The surface this binder covers is a stretch of beta strands and adjoining loops, where aromatic and aliphatic side chains lie among scattered charges. It belongs to a cupin-superfamily mannose-6-phosphate isomerase from Pseudomonas, and the binder is a 117-residue nanobody. All structures and binding effects here come from computation, not experiment.

Target sequence: MPGRVHTHDKHVDSRILLGTLTNLQYAVSEVETGAWPLYEAHYHGDRYLKQTTNLLRKTSTRVDLSAGEPARMLAGDSYRIERHTFHEAVPLPGLTTCTLVCMHSPAPGSIKVVGVDGYPDVLSFERSEHPGHLFLRHI

Starting nanobody: QVQLQESGGGLVQAGGSLRLSCKASGIKVSYARITWYRQAPGKERELVALILLPRTSVTVDSVKGRFTISRDNVQNTVYLEMNNLKPEDTAVYYCNALSWFDDENYWGQGTQVTVSS

In silico complex, binder last:
């Protein structure tokens, strides 16, 4: 999916099982002259089915954003992203990172993605999956 | 094809300054996450600073106030301005580009920074 800075419509609790990851949370304000376009995720059918085609649609909203302090997480660490909070998770390149994720406490509102200018108004994306047995070698 | 070339490393005395450059081709720095990493001998590669969008930059605590990351979209180059250098800043510094459109990471070959006491 294009765009790394996004929200969830649920609280996300994560525990790092293997590897490292840096979490960045963003303060976001909607302003007419904002530097970034805002996209919304639109899921087609059951969003949990693999290979379901989904869309990002550019909205008329623009935003300014500033990153908070980066939070470096190691194996055994846990953290929460509150619903509707803009964030980005940055794994260490070249190292396998595995997390256990619990998503809960849904609330109304769309999943939002911060974009950049010069991309199409509508982008398609699909979910992918990985074989679970590869992770057993690391746990 | 995407290529990243770091430059500006060298030997410097503690308290000194260097400016590293990451010149990109085959990708626009305005459409990518550009991250500086460093790796000291025998240690894991660690994130130092990143720049995402025109007004968003992040530095880690150990270099906050000393290092500044910036972007020149005309030259397609990202800079790491390093001030008040300390011996613990000694490392090979790498730039990394992550395309906004795919999950491919692109790496430069690195530039050595050595800070003598």
């Amino acid at each position: 999916m294009p765009g790394r800075v996004h929200t969830h419509d649920k609280h996300v609790d994560s525990r790092i099982l293997l590897g490292t990851l840096t979490n960045l949370q963003y303060a976001v304000s909607e302003v007419e002259t904002g530097a970034w376009p805002l996209y919304e995720a639109h899921y087609h059918g059951d969003r949990y089915l693999k290979q379901t085609t989904n869309l990002l649609r550019k909205t008329s909203t623009r935003v300014d954003l500033s990153a908070g302090e980066p939070a470096r997480m190691l194996a055994g660490d846990s953290y929460r992203i509150e619903r509707h909070t803009f964030h980005e998770a940055v794994p260490l390149p070249g190292l396998t990172t595995c997390t256990l994720v619990c998503m809960h406490s849904p609330a109304p509102g769309s999943i939002k993605v911060v974009g950049v200018d010069g991309y199409p108004d509508v982008l398609s994306f699909e979910r992918s999956e990985h074989p679970g047995h590869l992770f057993l070698r690391h746990i | 094809q995407v290529q990243l070339q770091e430059s500006g490393g060298g030997l410097v005395q503690a308290g000194g300054s260097l400016r590293l450059s990451c010149k990109a081709s085959g990708i626009k720095v305005s459409y990518a996450r550009i991250t500086w990493y460093r790796q000291a001998p025998g240690k894991e590669r660690e994130l130092v600073a990143l720049i995402l969008l025109p007004r968003t930059s992040v530095t880690v605590d150990s270099v906050k106030g000393r290092f500044t990351i910036s972007r020149d979209n005309v030259q397609n180059t990202v800079y790491l301005e390093m001030n008040n250098l300390k011996p613990e800043d000694t490392a090979v510094y790498y730039c990394n580009a992550l395309s906004w459109f795919d999950d491919e990471n692109y790496w430069g070959q690195g530039t050595q920074v050595t800070v003598s006491s």

Numbering runs sequentially along each chain, without an antibody scheme. In the starting model, the nanobody's CDR2 lies against target Tyr26 and Trp36, and its CDR3 reaches target Val116 and Tyr119. Binder Arg33 and Asp103 form salt bridges with target Glu88 and Arg4, respectively. Each mutation is made in the incumbent, the best nanobody so far, and judged against it.

## Mutant 1: V58T

True or false: the V58T mutant would outperform the starting design in binding the target.

Prediction: True, it would outperform it. In CDR2, Val58 rests against target Leu24 and Pro70. Threonine keeps Pro70, trades Leu24 for Ala67 and hydrogen-bonds to the target backbone at Gly68. Adding a hydroxyl at little change in size probably explains the gain, though binder Leu47, Leu52 and Asp61 also pick up contacts. V58T is carried forward.

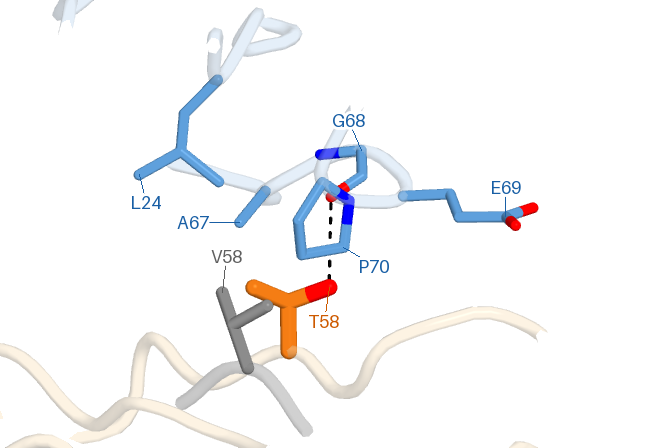
V58T, with the old side chain in gray, the new one in orange, and target Leu24, Ala67, Gly68, Glu69 and Pro70 in blue. Throughout, dashed lines are the polar contacts of just the one model drawn; some don't hold up in repeat predictions, and the text doesn't count them.

## Mutant 2: L52V

What's the verdict on L52V?

Prediction: Unfavourable, with weaker binding. Leu52 of CDR2 sits against the rings of target Tyr26 and Trp36. The shorter valine only grazes Tyr26, suggesting that it lacks the reach to cover this aromatic pair.

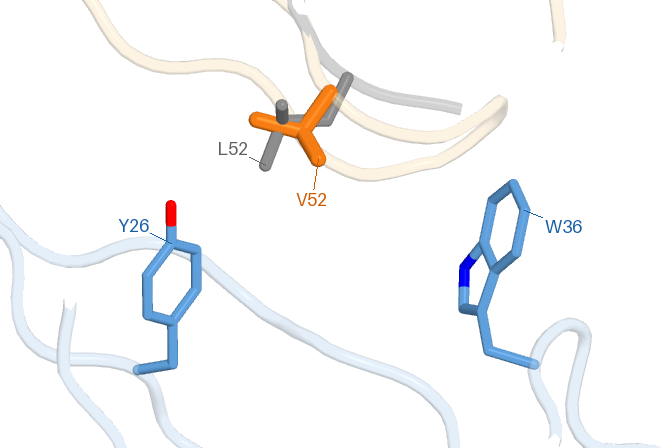
L52V beside target Tyr26 and Trp36.

## Mutant 3: F101I

Which direction does binding move with F101I?

Prediction: Nowhere; it stays about flat. Phe101 of CDR3 leans on target Tyr119, which isoleucine hardly reaches. That ring contact seems to contribute little, and the incumbent stays.

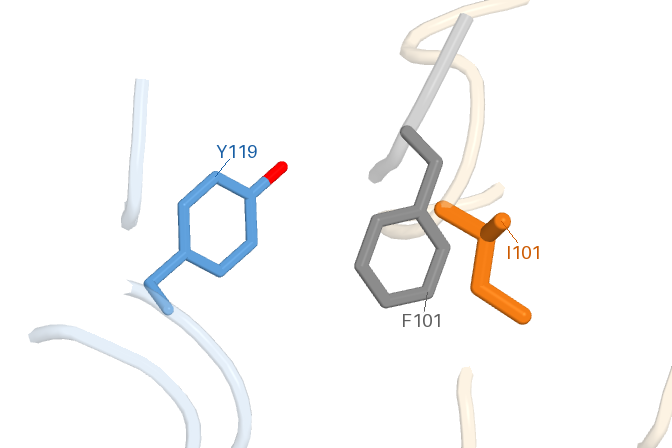
F101I with target Tyr119.

## Mutant 4: P54L

Is the P54L mutant likely to gain or lose affinity for the target?

Prediction: Likely to lose affinity. Pro54 of CDR2 contacts target Ala35 and Trp36. The leucine mutant cannot be placed reliably on the target, so its contacts offer no explanation.

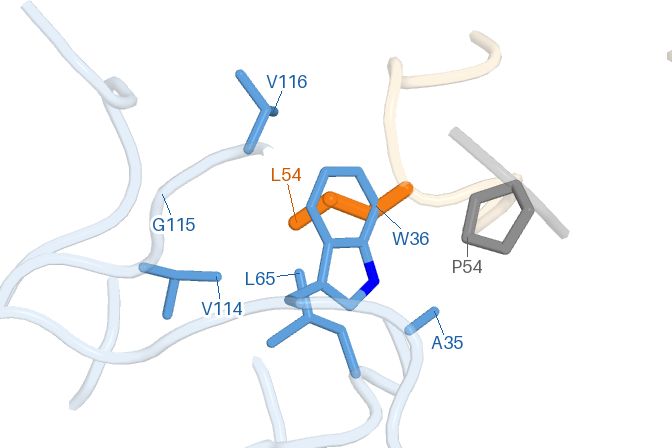
P54L laid onto the incumbent's pose, with target residues including Ala35, Trp36 and Val116.

## Mutant 5: F101L

At a best estimate, does F101L strengthen, weaken or preserve binding?

Prediction: Preserves it, by this estimate. Leucine gives up the phenylalanine's contact with target Tyr119 and finds no lasting replacement, further evidence that this CDR3 ring is dispensable. The tie leaves Phe101 in place.

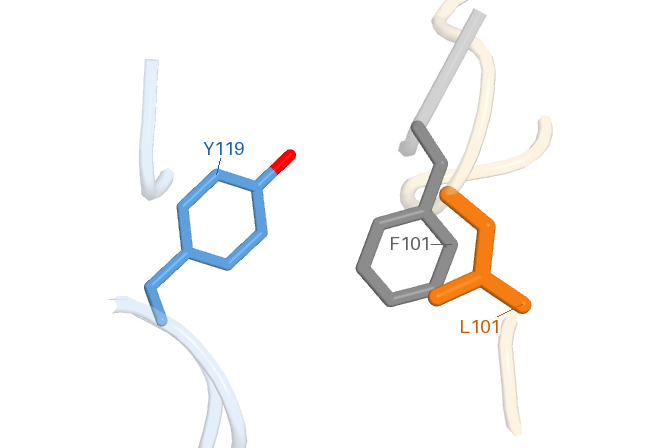
F101L with target Tyr119.

## Mutant 6: P54K

True or false: the P54K mutant would bind the target better than the incumbent.

Prediction: True, it would bind better. Lysine keeps the proline's contact with target Ala35 but loses Trp36, and binder Thr56 comes off target Tyr26. These losses do not explain the gain, and no new salt bridge appears. Since leucine fares worse, removing proline is not enough by itself. P54K joins V58T in the incumbent.

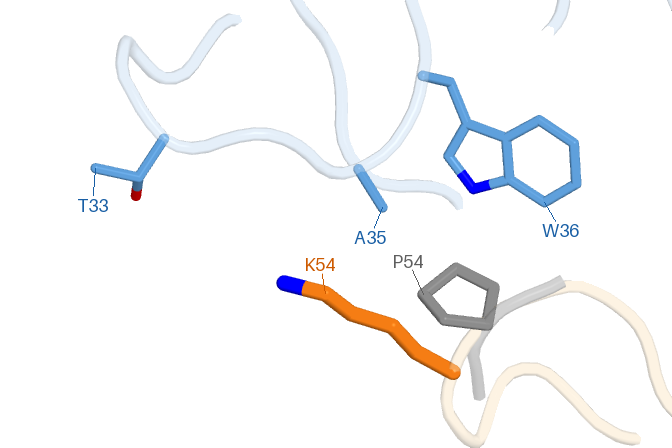
P54K near target Thr33, Ala35 and Trp36.

## Mutant 7: L52E

What's the verdict on L52E?

Prediction: Unfavourable, with far weaker binding. The model finds no trustworthy arrangement for this complex. A plausible reason is that glutamate brings a water-loving charge to the spot where leucine covers target Tyr26 and Trp36.

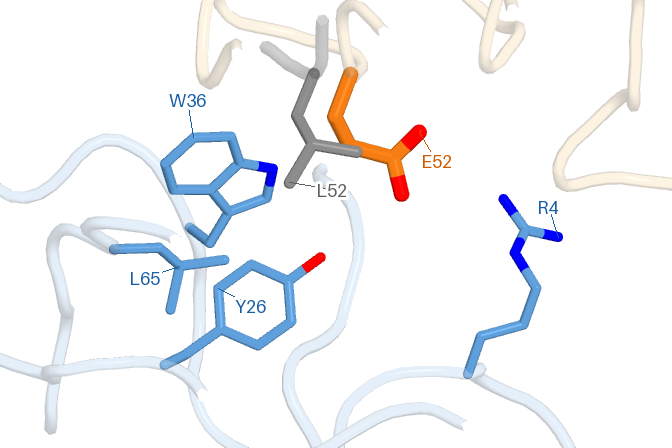
L52E with target Arg4, Tyr26, Trp36 and Leu65.

## Mutant 8: N96L

Which direction does binding move with N96L?

Prediction: Sharply downward. At the base of CDR3, asparagine and leucine alike only brush target Pro93. Elsewhere, binder Trp100 loses its backbone hydrogen bond to target Tyr119 and picks up target Val5 and Val114. Binder Asn105 leaves target Pro93, and binder Arg33 comes near the like charge of target Arg4. The damage therefore looks indirect, perhaps through a shifted loop.

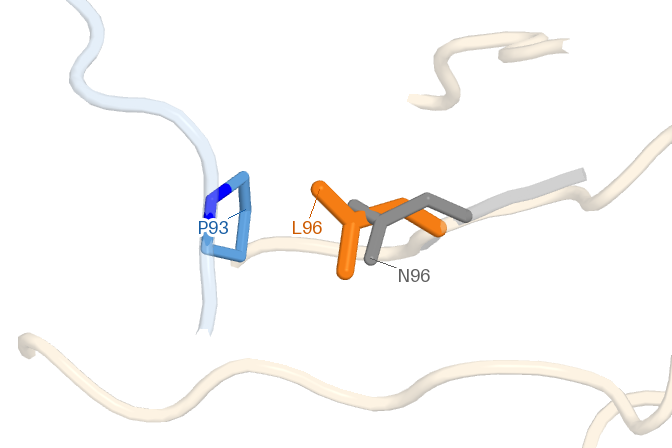
N96L with target Pro93.

## Mutant 9: S57L

Is the S57L mutant likely to gain or lose affinity?

Prediction: Likely to lose a great deal. Ser57 of CDR2 makes only glancing contact with target Ala67, and the mutant's placement is uncertain. So slight a contact cannot account for the loss.

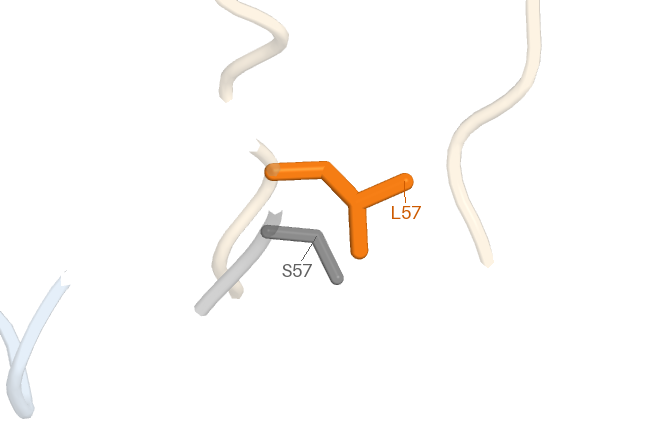
S57L, with no target residue close enough to draw.

## Mutant 10: L52I

At a best estimate, does L52I strengthen, weaken or preserve binding?

Prediction: Weakens it greatly, by this estimate. Isoleucine holds target Trp36 but releases Tyr26, which binder Thr56 now touches instead. Leucine and isoleucine are the same size, so the position of the branch appears to matter.

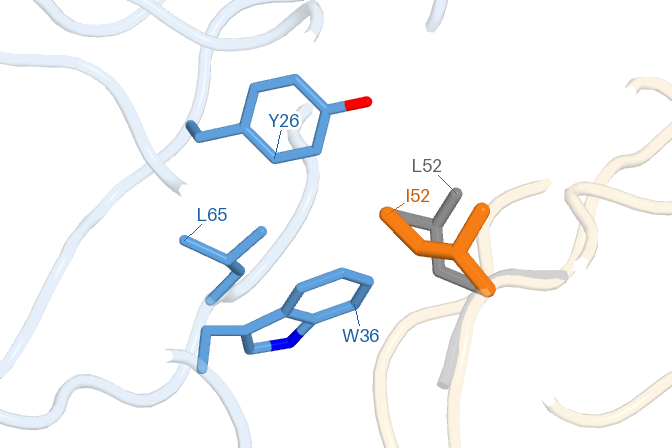
L52I beside target Tyr26, Trp36 and Leu65.

## Mutant 11: R33L

True or false: the R33L mutant would outperform the incumbent in binding.

Prediction: False, it would underperform by a wide margin. Arg33 of CDR1 pairs with target Glu88 and lies against Val90. The mutant has no dependable pose, but leucine cannot form that salt bridge, which is the likely cost.

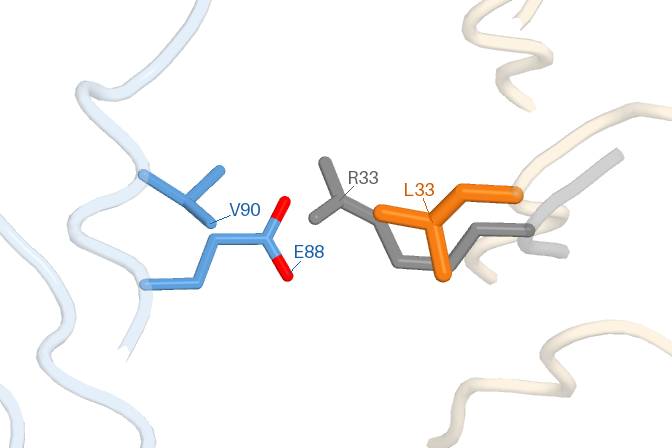
R33L with target Glu88 and Val90.

## Mutant 12: L52H

What's the verdict on L52H?

Prediction: Unfavourable, with much weaker binding. Histidine still touches target Trp36 and forms hydrogen bonds with target Tyr26 and Glu88, while binder Trp100 gains contact with target Tyr119. These additions apparently cannot replace leucine's nonpolar fit against Tyr26, perhaps because burying a polar ring means stripping away its water.

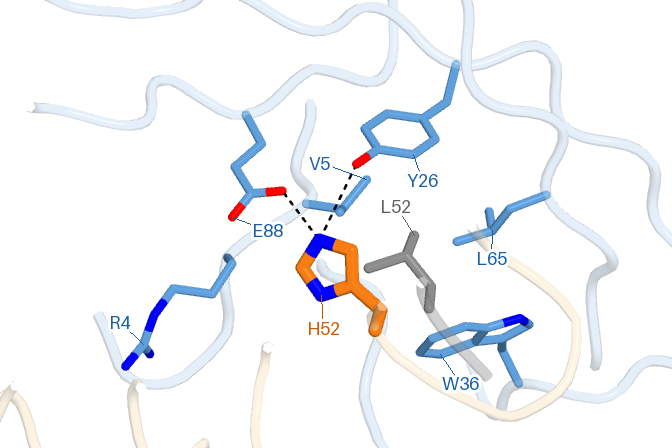
L52H among target residues including Tyr26, Trp36 and Glu88.

## Mutant 13: T59R

Which direction does binding move with T59R?

Prediction: Steeply downward. Thr59 of CDR2 only skims target Glu69 and Pro70. The nearby acid might seem a partner for arginine, but no reliable complex emerges and the cause of the loss stays open.

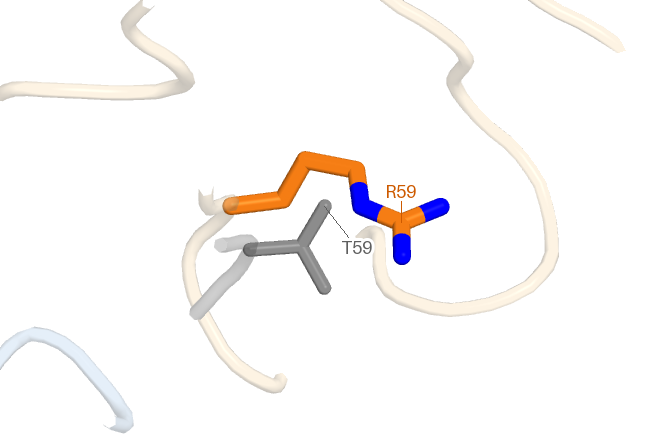
T59R, with no target residue near enough to show.

## Mutant 14: S57T

Is the S57T mutant likely to gain or lose affinity?

Prediction: Likely to lose affinity. Threonine, like serine, scarcely meets target Ala67, so the contacts give no reason. With leucine worse still, extra bulk here may disturb the shape of CDR2.

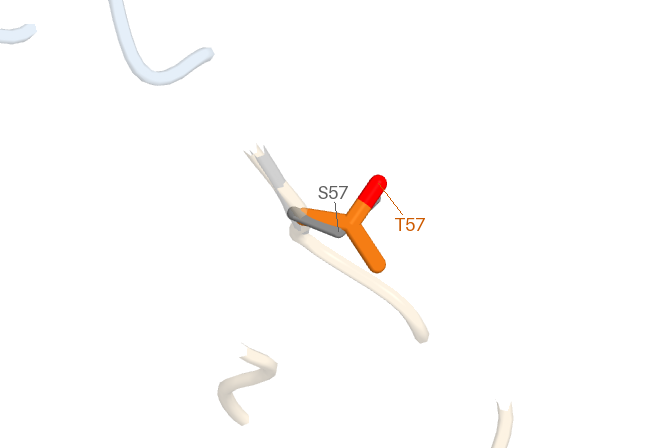
S57T, with no target residue in drawing range.

## Mutant 15: L53T

At a best estimate, does L53T strengthen, weaken or preserve binding?

Prediction: Preserves it, by this estimate. Either side chain reaches target Trp36 from CDR2. Binder Lys54 loses contact with target Ala35, and binder Asp61 its backbone hydrogen bond to target Glu69, at no evident net cost. The incumbent keeps Leu53.

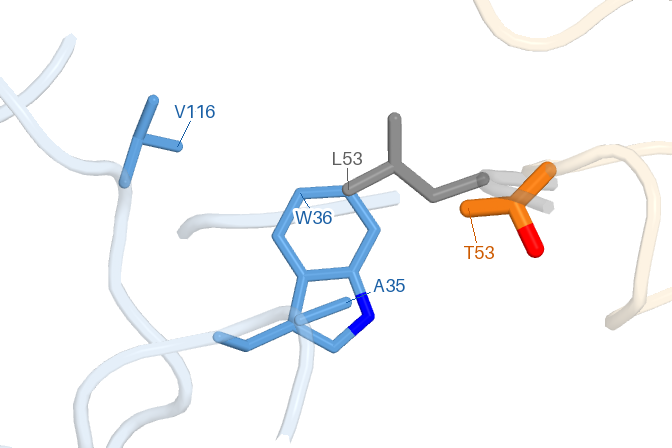
L53T near target Ala35, Trp36 and Val116.

## Mutant 16: D103S

True or false: the D103S mutant would bind better than the incumbent.

Prediction: False, it would underperform. Asp103 of CDR3 forms a salt bridge with target Arg4, whereas the neutral serine makes only marginal contact. Losing the charge pair is the probable cause.

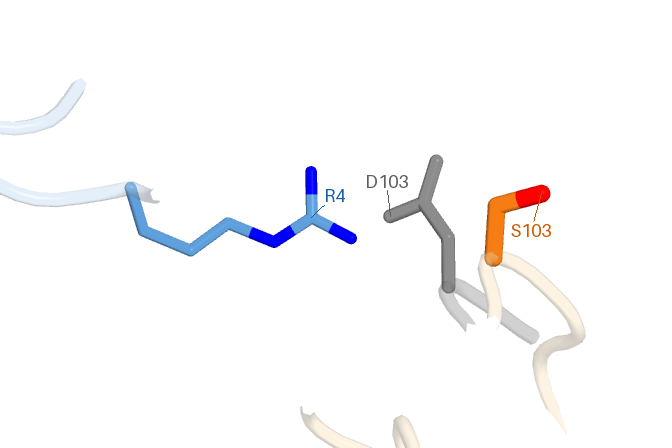
D103S with target Arg4.

## Mutant 17: L50V

What's the verdict on L50V?

Prediction: Unfavourable, with weaker binding. Leu50 of CDR2 nestles against target Leu24. Valine, one carbon shorter, nearly loses touch with it, presumably loosening this hydrophobic patch.

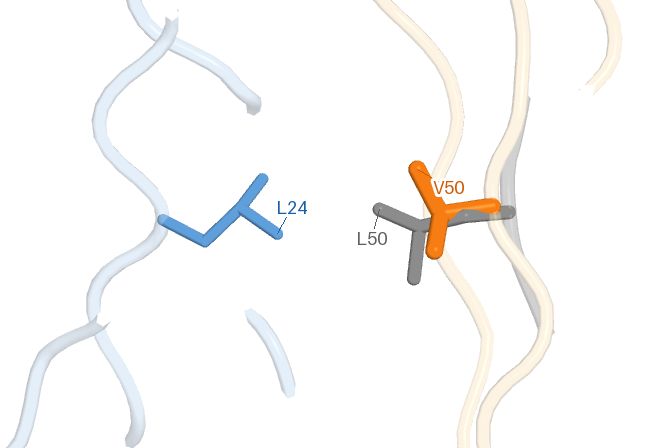
L50V beside target Leu24.

## Mutant 18: W100Y

Which direction does binding move with W100Y?

Prediction: Upward. In CDR3, tyrosine retains the contact with target Val116 and the backbone hydrogen bond to Tyr119, but drops tryptophan's contacts with target Arg4 and Trp36. Binder Tyr31 now meets target Val116 and hydrogen-bonds to the backbone of Asp117. Binder Glu46 reaches target Arg72, while binder Phe101 leaves target Tyr119. The smaller ring may give Tyr31 room to settle. W100Y is kept.

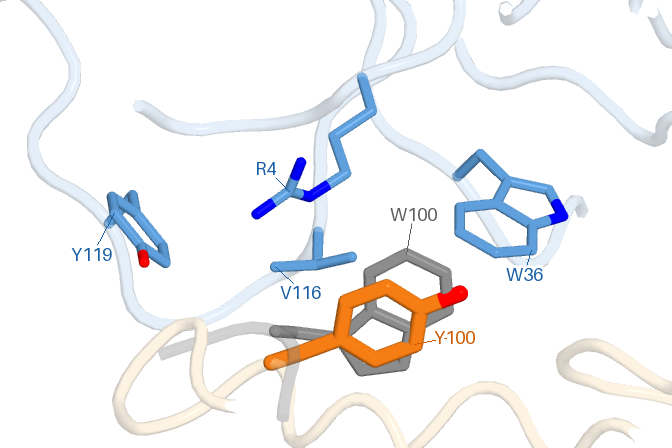
W100Y with target Arg4, Trp36, Val116 and Tyr119.

## The resulting design

The best design overall is V58T/P54K/W100Y. It is predicted to bind far better than the starting nanobody, and its interface is modelled with confidence.

Final nanobody: QVQLQESGGGLVQAGGSLRLSCKASGIKVSYARITWYRQAPGKERELVALILLKRTSTTVDSVKGRFTISRDNVQNTVYLEMNNLKPEDTAVYYCNALSYFDDENYWGQGTQVTVSS

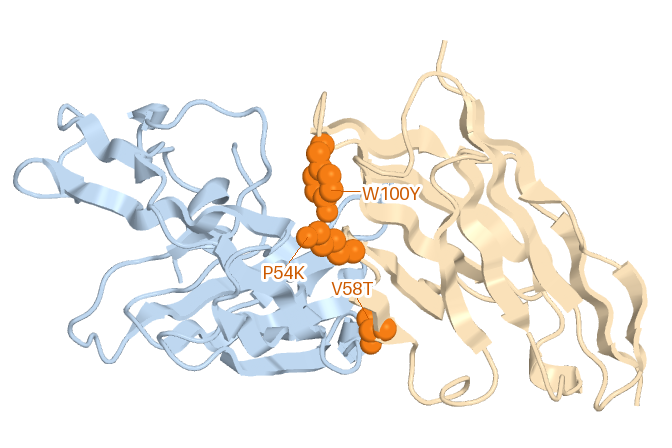
The whole final complex, with the target in pale blue, the binder in pale orange and the V58T/P54K/W100Y side chains as orange spheres.

## What this target wants

The predictions favour closely fitted nonpolar contacts alongside paired charges. Binder position 52 is best left as leucine against target Tyr26 and Trp36, since shorter, differently branched, acidic and polar aromatic replacements all lose ground. Leucine also beats valine at binder position 50, opposite target Leu24. Binder Arg33 and Asp103 supply the favoured charges for target Glu88 and Arg4.

The computed gains come from threonine at binder position 58, which bonds to the target backbone, tyrosine at 100 beside target Val116, and lysine at 54, for reasons that remain unclear. Binder position 101 tolerates leucine or isoleucine, and 53 accepts threonine.

The predictions argue against leucine at binder positions 54 and 96, arginine at 59, and enlarging Ser57. The last three positions hardly touch the target, so sparse contact is no assurance that a residue is free to change.